# Shaping a nanobody against a plant glutathione S-transferase

The target is a glutathione S-transferase from Amborella trichopoda, or possibly one domain of it. The binding site spans helices, loops and a stretch of strand, mixing hydrophobic and charged side chains.

Target sequence: MTSLEKFEGVKILGTWTSPFCLRVELALNLKGISYEYIEQDLRNKSPLLLQLNPVHKKAPVLIHNDKAISESLIILEYIDETWQKIAPLVPENAYKKALVRFWADFFERKVIETTIEFTENLKVFEHGVQKDFEGENPFFNGEIPGFLGVVVCSLSSWIKVLEMVSGERLVVTEKTCVLFMASCFQ

Starting nanobody: QVQLVESGGGLVQAGGSLRLSCAASGFTASIPAAYWYRQAPGKEREWVAAILLLYNLTRYADSVKGRFTISRDNAKNTVYLQMNSLKPEDTAVYYCNVPEMIGPDDYESYWGQGTQVTVSA

Structure prediction before any mutation:
């Protein structure tokens, strides 16, 4: 909170094509937090990556004040809690926060981690979000960019692949993610 | 068959410009991203630039930031590297690299044959 904060280093160890690393960038960009991006070669993981994430040995890893945090969803929570007053990703209301977390978990487990029926599950996601957050908001969970946008729109490239495989267009999600990404990279 | 064809290399004097092209064909899915790498004689291959094609998000190695620009042609499966203010240190074989997604965080990686860039003093 001073000019001394110019040295508050936020670094990401990641790979440019990983949607889970993109999640971290989207959250930091929404909050206007500067960071250094350290590209990793997944075929030859650096000693630094292995040192900082010895348990999972995977990117992304967020480094803040020389402390390493792993796992994209955990990193998102850390970012939101650390800079809570800047563009909060989740609502303060406990019930709406629970709904946001429910649909993020559903997307992760039922859309991303499954190889069967992903288009049906994405349609369930789209309908449920529209129902729980009062129809056609410009972003998934309301009128401002938030946690669901970070979780979903980071995976837009994979959603595009799913459209091509299924032969079905996922217009609501695509339209929302265009608006969301514009908000993150103005 | 998947093919990446680089072109646009050549000999240029320091301070000059070149535009490299990478034309992609034979992919069954959308190309989510593209990379340029380079390899100087006796050196390891190094990353130069990247673009996430869906949103035109770009990233550059520090050594080329401000001088090189990666872009794409929306009407073609072609990625470009505009290289300005070239230095002898930029002399290398330049490779196009394109991942094809086989999972949400899983890729098969394809490489072109390379195109030589030589920058004379």
């Amino acid at each position: 909170m001073t000019s001394l904060e110019k040295f508050e280093g936020v670094k990401i160890l990641g790979t440019w094509t990983s949607p889970f690393c993109l999640r971290v960038e989207l959250a930091l960009n929404l909050k206007g937090i500067s960071y250094e991006y350290i590209e990793q070669d997944l075929r030859n993981k650096s000693p630094l990556l292995l040192q900082l994430n010895p348990v999972h040995k995977k990117a992304p890893v967020l480094i803040h004040n020389d402390k390493a945090i792993s796992e994209s969803l955990i990193i998102l929570e850390y970012i939101d809690e650390t800079w809570q007053k800047i563009a909060p990703l989740v609502p303060e209301n406990a019930y709406k926060k629970a709904l946001v977390r429910f649909w993020a978990d559903f997307f992760e487990r039922k859309v991303i981690e499954t190889t069967i029926e992903f288009t049906e599950n994405l349609k369930v996601f789209e309908h449920g979000v529209q129902k729980d957050f009062e129809g056609e908001n410009p972003f998934f969970n309301g009128e401002i960019p938030g946690f669901l946008g970070v979780v979903v729109c980071s995976l837009s490239s994979w959603i595009k692949v799913l459209e091509m495989v299924s032969g079905e267009r996922l217009v609501v999600t695509e339209k929302t993610c265009v608006l969301f990404m514009a908000s993150c990279f103005q | 068959q998947v093919q990446l064809v680089e072109s646009g290399g050549g000999l240029v004097q320091a301070g000059g410009s070149l535009r490299l092209s990478c034309a992609a064909s034979g992919f069954t899915a959308s190309i989510p991203a593209a990379y340029w790498y380079r390899q100087a004689p006796g050196k390891e291959r190094e990353w130069v630039a990247a673009i996430l094609l869906l949103y035109n998000l770009t990233r550059y190695a520090d050594s080329v930031k401000g001088r090189f620009t990666i872009s794409r042609d929306n009407a073609k499966n072609t990625v470009y590297l505009q290289m300005n203010s070239l230095k002898p240190e930029d002399t290398a074989v330049y490779y196009c690299n394109v991942p094809e997604m086989i999972g949400p965080d899983d890729y098969e990686s394809y490489w072109g044959q390379g195109t030589q860039v030589t920058v004379s003093a």

All structures and binding outcomes here are computed predictions, not measurements. Numbering is sequential along each chain, not by an antibody scheme. Every change is made in the binder, on the best design so far, called the baseline.

## 1. Thr28Ile/Tyr35Glu

In CDR1, Thr28 grazes target Met164, while Tyr35 rests on target Trp16 and Thr17, hydrogen-bonding to the latter. How is this variant predicted to fare?

Result: About equally, so the baseline stays. Ile28 makes no stable contact. Glu35 still touches Thr17 but sits near the like charge of target Glu39, with no evident net cost.

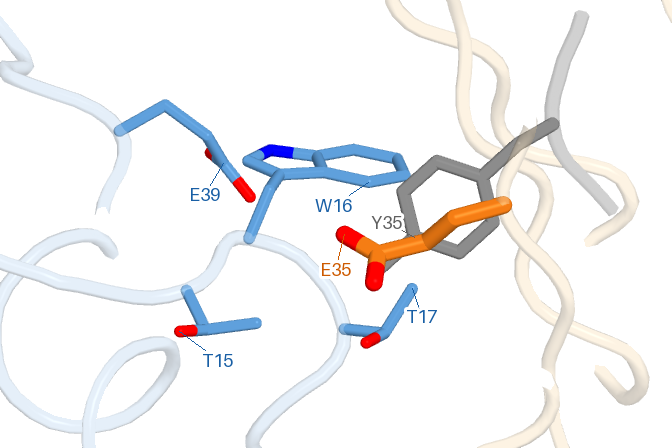
Tyr35Glu near target Trp16, Thr17 and Glu39, with the old side chain gray, the new orange and the target blue. In every panel, a dashed line is a polar contact in that particular model; some don't hold up in repeat predictions, and the text doesn't count them.

## 2. Leu52Arg

Leu52, in CDR2, lies against target Trp16. With arginine swapped in, does the modelled binder hold on differently?

Result: Yes, it holds on better, and becomes the baseline. Arg52 keeps the Trp16 contact, hydrogen-bonds to its backbone, touches target Leu22 and forms a salt bridge with target Glu25. A long, positively tipped side chain probably suits this greasy patch beside an acid.

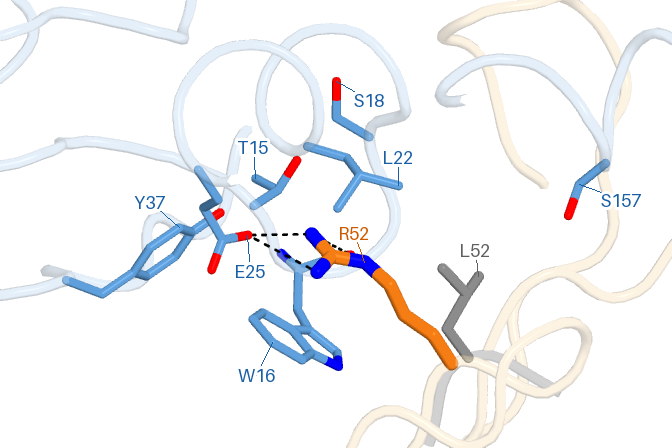
Leu52Arg with target Trp16, Leu22 and Glu25.

## 3. Tyr35Gln

Tyr35 contacts target Trp16 and Thr17, hydrogen-bonding to the Thr17 backbone. Does glutamine tighten or loosen predicted binding?

Result: Seemingly neither, and the baseline stands. Gln35 only brushes these residues and target Glu39, suggesting the ring contributes little here.

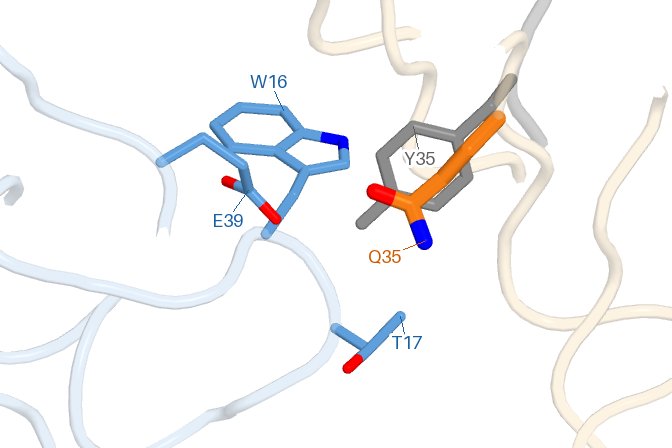
Tyr35Gln with target Trp16, Thr17 and Glu39.

## 4. Arg52Thr

Arg52 engages target Trp16, Leu22 and Glu25. Is a threonine variant expected to outperform the baseline?

Result: No, it underperforms badly and is dropped. Thr52 keeps only the packing against Trp16. Like leucine, it apparently lacks the reach and charge to pair with Glu25.

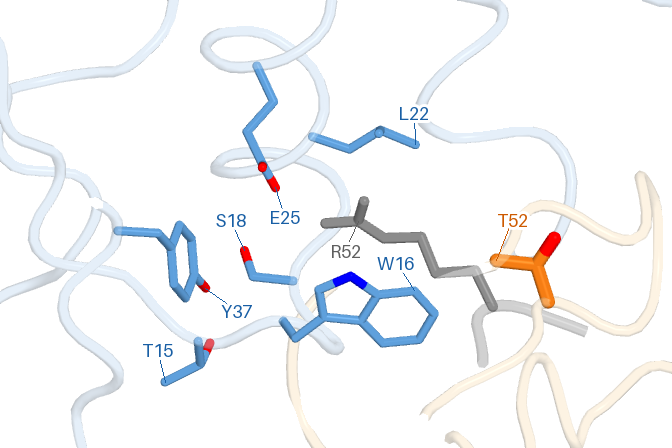
Arg52Thr with target Trp16, Leu22 and Glu25.

## 5. Tyr35Asn

Tyr35 still sits against target Trp16 and Thr17. How does asparagine fare in the prediction?

Result: About equally, so tyrosine stays. Asn35 hardly reaches either residue, again suggesting a tolerant position.

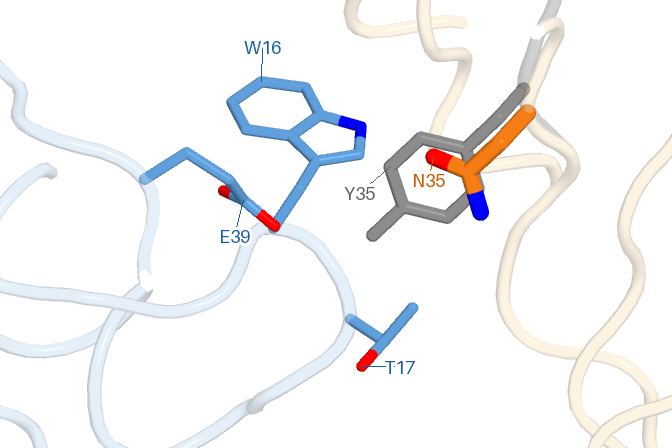
Tyr35Asn with target Trp16, Thr17 and Glu39.

## 6. Thr28Ile/Met101Val/Ile102Asp

Thr28 skims target Met164. In CDR3, Met101 leans on target Ser157 and Trp158, and Ile102 grazes Trp158. Do these swaps alter the predicted hold?

Result: Yes, it weakens greatly, and the variant is dropped. No reliable bound arrangement emerges. A shorter side chain or a new charge may suit the Trp158 surface poorly, but no single change can be blamed.

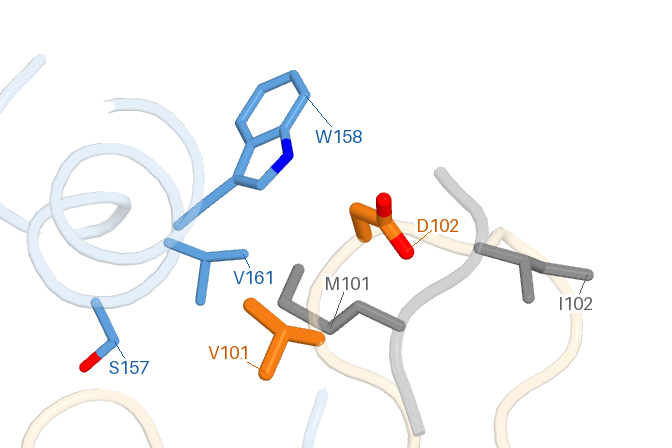
Met101Val/Ile102Asp with target Ser157, Trp158 and Val161.

## 7. Ile102Leu/Pro104Met

Ile102 lightly touches target Trp158, while Pro104 nestles against target Phe20, Ile112 and Trp158. Is modelled binding tightened or loosened?

Result: Much loosened, by the look of it, so the baseline stays. The model cannot place this binder confidently. Losing proline's rigidity may unsettle the loop, though the effects of the two changes cannot be separated.

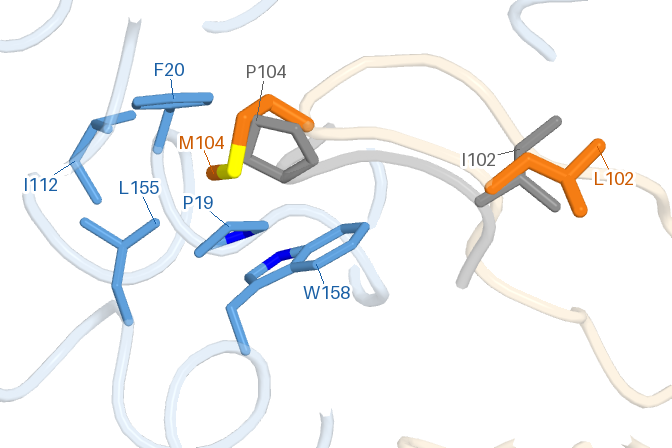
Ile102Leu/Pro104Met with target Phe20, Ile112 and Trp158.

## 8. Ser30Gly

Ser30, in CDR1, hydrogen-bonds to the backbone of target Ser157. Is glycine predicted to outperform it?

Result: No, they perform alike, and serine stays. Gly30 merely brushes target Val161, so the hydrogen bond appears dispensable.

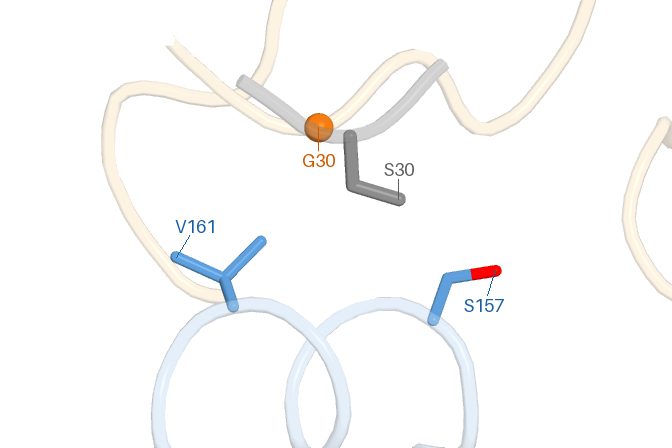
Ser30Gly with target Ser157 and Val161.

## 9. Asn56Gly

Asn56, in CDR2, has no lasting contact with the target. How is glycine expected to fare?

Result: About equally, leaving the baseline unchanged. Gly56 also stays clear of the target, which probably explains the tie.

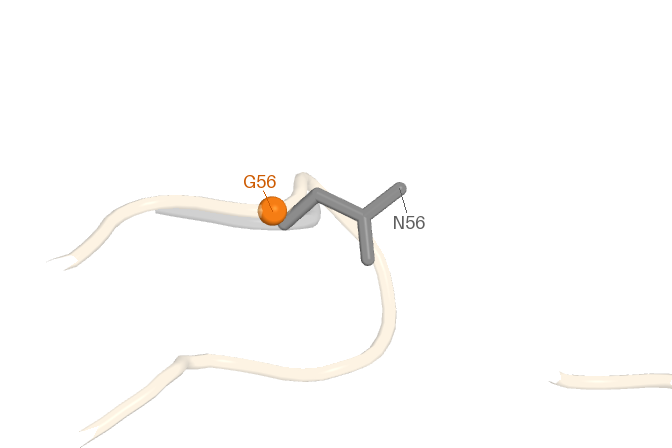
Asn56Gly, with no target residue close enough to draw.

## 10. Met101Ile

Met101 lies against target Ser157 and Trp158. With isoleucine, does the computed hold change?

Result: Yes, it weakens, so methionine stays. Ile101 keeps both contacts and adds target Val161, but binder Tyr55 loses its packing against target Ser156. A branched side chain may fit less well than flexible methionine.

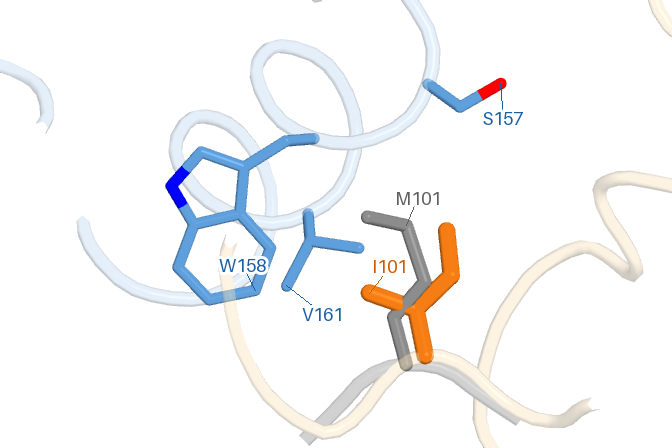
Met101Ile with target Ser157, Trp158 and Val161.

## 11. Leu54Phe

Leu54, in CDR2, touches target Ser156. Does phenylalanine tighten or loosen predicted binding?

Result: Seemingly neither, and leucine remains. Phe54 rests on target Ser157 and Lys160 instead, apparently an even trade.

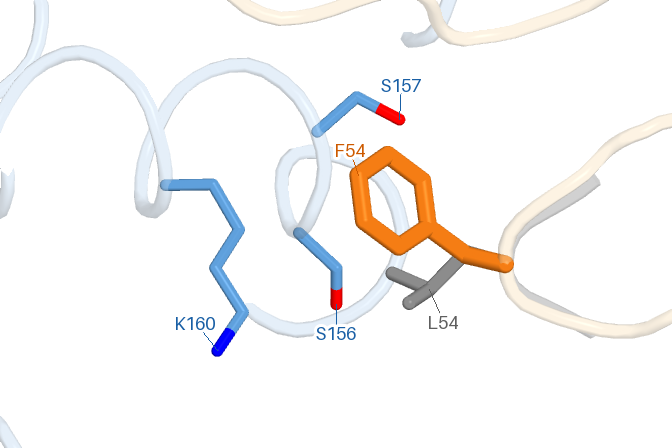
Leu54Phe with target Ser156, Ser157 and Lys160.

## 12. Pro99Trp

Pro99, in CDR3, contacts target Thr17. Is a tryptophan variant expected to outperform the baseline?

Result: Yes, and it is carried forward. Trp99 keeps Thr17 and reaches target Leu42 and Arg43, while binder Pro32 and Ala33 settle onto Thr17. The broad ring probably bridges two target loops that proline cannot span.

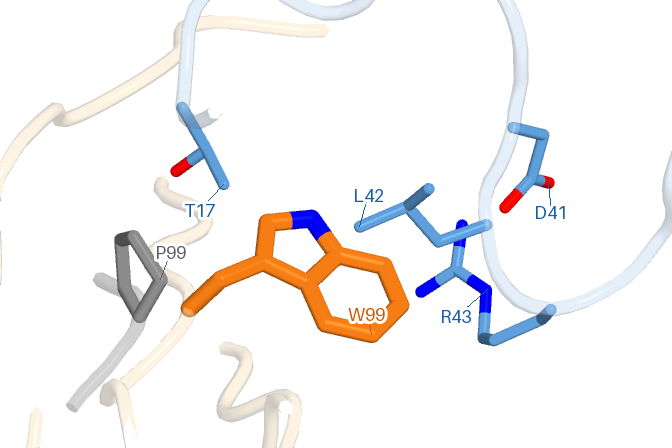
Pro99Trp with target Thr17, Leu42 and Arg43.

## 13. Ser109Asp

Ser109, in CDR3, just reaches target Arg43. How does aspartate fare in the model?

Result: Far worse, and it is set aside. Asp109 forms a salt bridge with Arg43, but binder Tyr35 loses its packing on target Trp16, as does binder Arg52 on target Leu22. These shifts may matter, though the contacts do not clearly explain so large a drop.

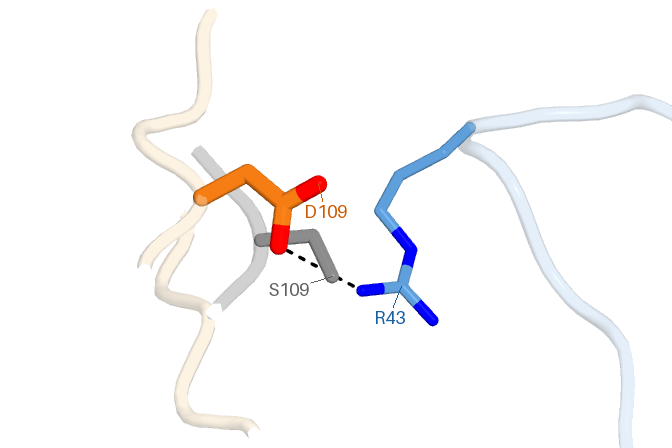
Ser109Asp with target Arg43.

## 14. Ser30Val/Ile102Val/Pro104Tyr

Ser30 grazes target Val161, Ile102 grazes target Trp158, and Pro104 sits against target Phe20, Ile112 and Trp158. Does this variant's predicted hold differ?

Result: Yes, it weakens, so the baseline stands. Val30 presses on Val161, Val102 loses steady contact, and Tyr104 trades Phe20 for target Glu113. Proline may fit this hydrophobic patch better, but its replacement is not isolated.

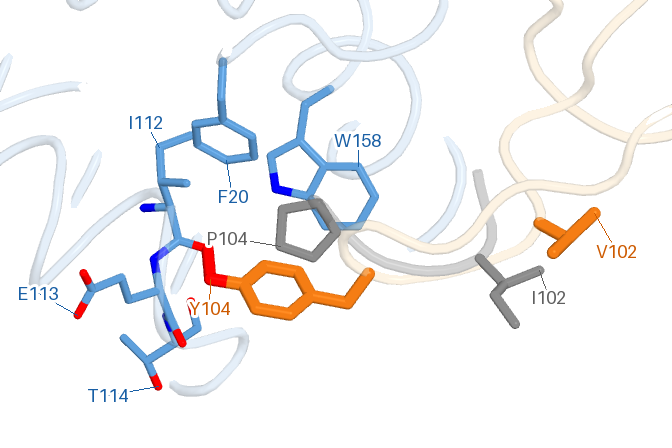
Ile102Val/Pro104Tyr with target Phe20, Ile112, Glu113 and Trp158.

## 15. Gly103Ser/Ser109Asp

In CDR3, Gly103 skims target Trp158 and Ser109 skims target Arg43. Is computed binding tightened or loosened?

Result: Tightened, by the look of it, and both changes are kept. Asp109 again pairs with Arg43, and binder Pro104 shifts from target Ile112 to Leu155. Ser103 is all that separates this from variant 13, yet it hardly touches Trp158. It may steady the loop in a shape that accommodates the salt bridge.

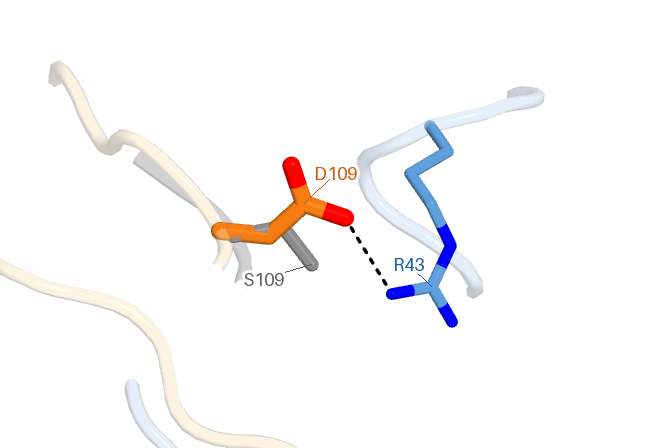
Ser109Asp with target Arg43.

## 16. Trp99Arg/Ser103Gly/Asp109Glu

Trp99 covers target Thr17, Leu42 and Arg43, Ser103 brushes target Trp158, and Asp109 pairs with Arg43. Is this variant predicted to outperform the baseline?

Result: No, it underperforms badly and is dropped. Glu109 keeps the salt bridge and Gly103 still brushes Trp158, but Arg99 retains only Thr17. Losing the ring, adding positive charge near Arg43 and loosening the loop could each contribute.

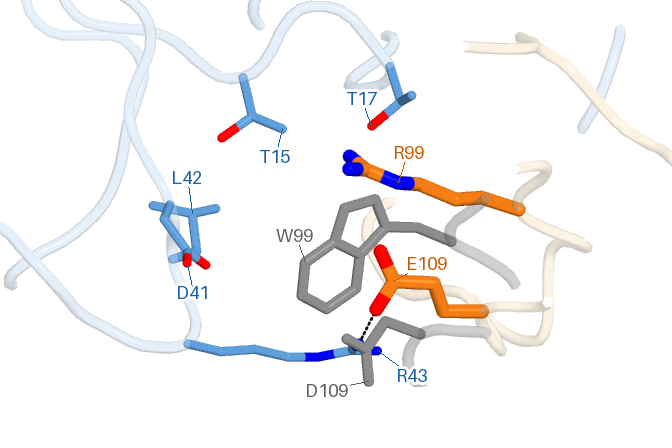
Trp99Arg/Asp109Glu with target Thr17, Leu42 and Arg43.

## 17. Pro32Asn/Ala33Thr/Arg59Val

In CDR1, Pro32 touches target Thr17, and Ala33 touches target Trp16 and Thr17. Arg59, in CDR2, lies on target Trp16 and Tyr37, bonding to the Tyr37 backbone and pairing with target Glu39. How is this variant expected to fare?

Result: Better, making it the baseline. Asn32 hydrogen-bonds to the Thr17 backbone, Thr33 keeps alanine's contacts, and Val59 keeps arginine's packing without its polar bonds. A closer fit around Trp16 and Thr17 may explain the gain, which cannot be credited to one change.

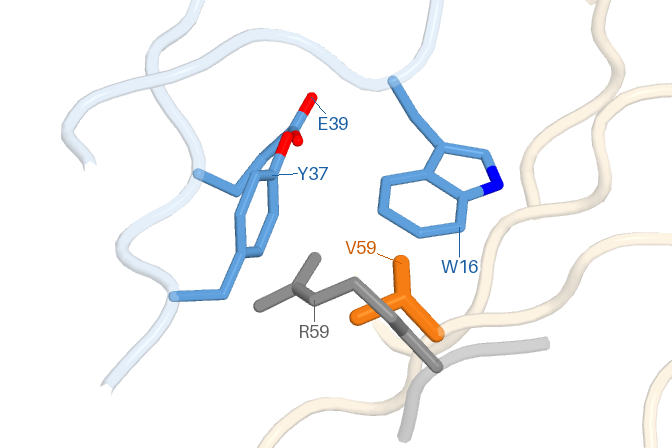
Arg59Val with target Trp16, Tyr37 and Glu39.

## 18. Asn32Pro/Thr33Ala/Asp109Glu

Asn32 bonds to the backbone of target Thr17, Thr33 contacts target Trp16 and Thr17, and Asp109 pairs with target Arg43. Do these swaps alter the modelled hold?

Result: Yes, it weakens greatly, and the baseline stays. Pro32 loses the hydrogen bond and Ala33 loses Trp16, while Glu109 keeps the salt bridge. A looser CDR1 fit is a plausible cause, though the longer acid may contribute.

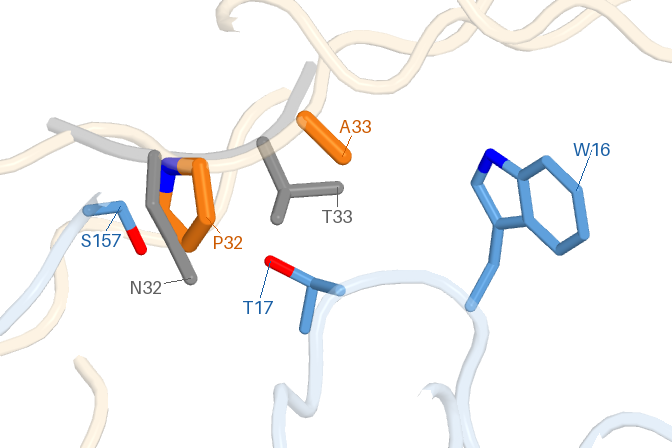
Asn32Pro/Thr33Ala with target Trp16, Thr17 and Ser157.

## The final design

Variant 17 is the best overall, predicted to bind far better than the start, with a confidently modelled interface. It carries Pro32Asn/Ala33Thr/Leu52Arg/Arg59Val/Pro99Trp/Gly103Ser/Ser109Asp.

Final sequence: QVQLVESGGGLVQAGGSLRLSCAASGFTASINTAYWYRQAPGKEREWVAAIRLLYNLTVYADSVKGRFTISRDNAKNTVYLQMNSLKPEDTAVYYCNVWEMISPDDYEDYWGQGTQVTVSA

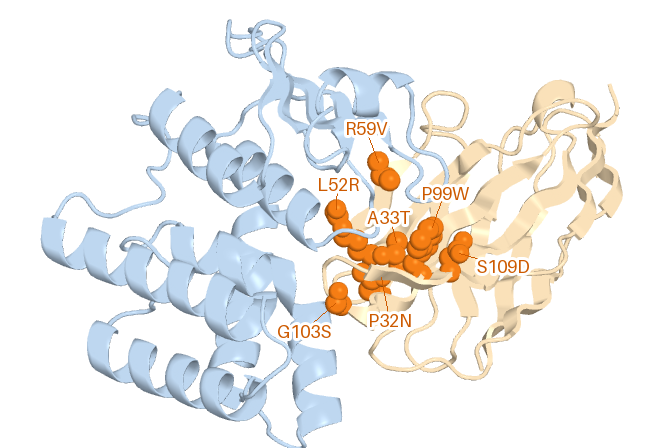
The final complex, with the target pale blue, the binder pale orange and changed side chains as orange spheres.

## What does this target want from a binder?

The predictions favor a close fit around target Trp16 and Thr17. The clearest evidence is for a long, positive side chain at binder position 52, reaching target Glu25, and a large aromatic at 99, spanning target Thr17, Leu42 and Arg43. Small polar Asn32 and Thr33 with hydrophobic Val59 are favored as a set.

Against target Trp158, the predictions favor keeping the binder's flexible Met101 and, less certainly, its rigid Pro104. Binder Asp109, facing target Arg43, is favored with Ser103 but not on its own. Binder positions 30, 35, 54 and 56 tolerate the single changes tried, without gain.

The predictions argue against a short side chain at 52 or a branched one at 101. Glu109 appears only in poor variants, though never alone. An added contact or salt bridge does not by itself ensure better predicted binding.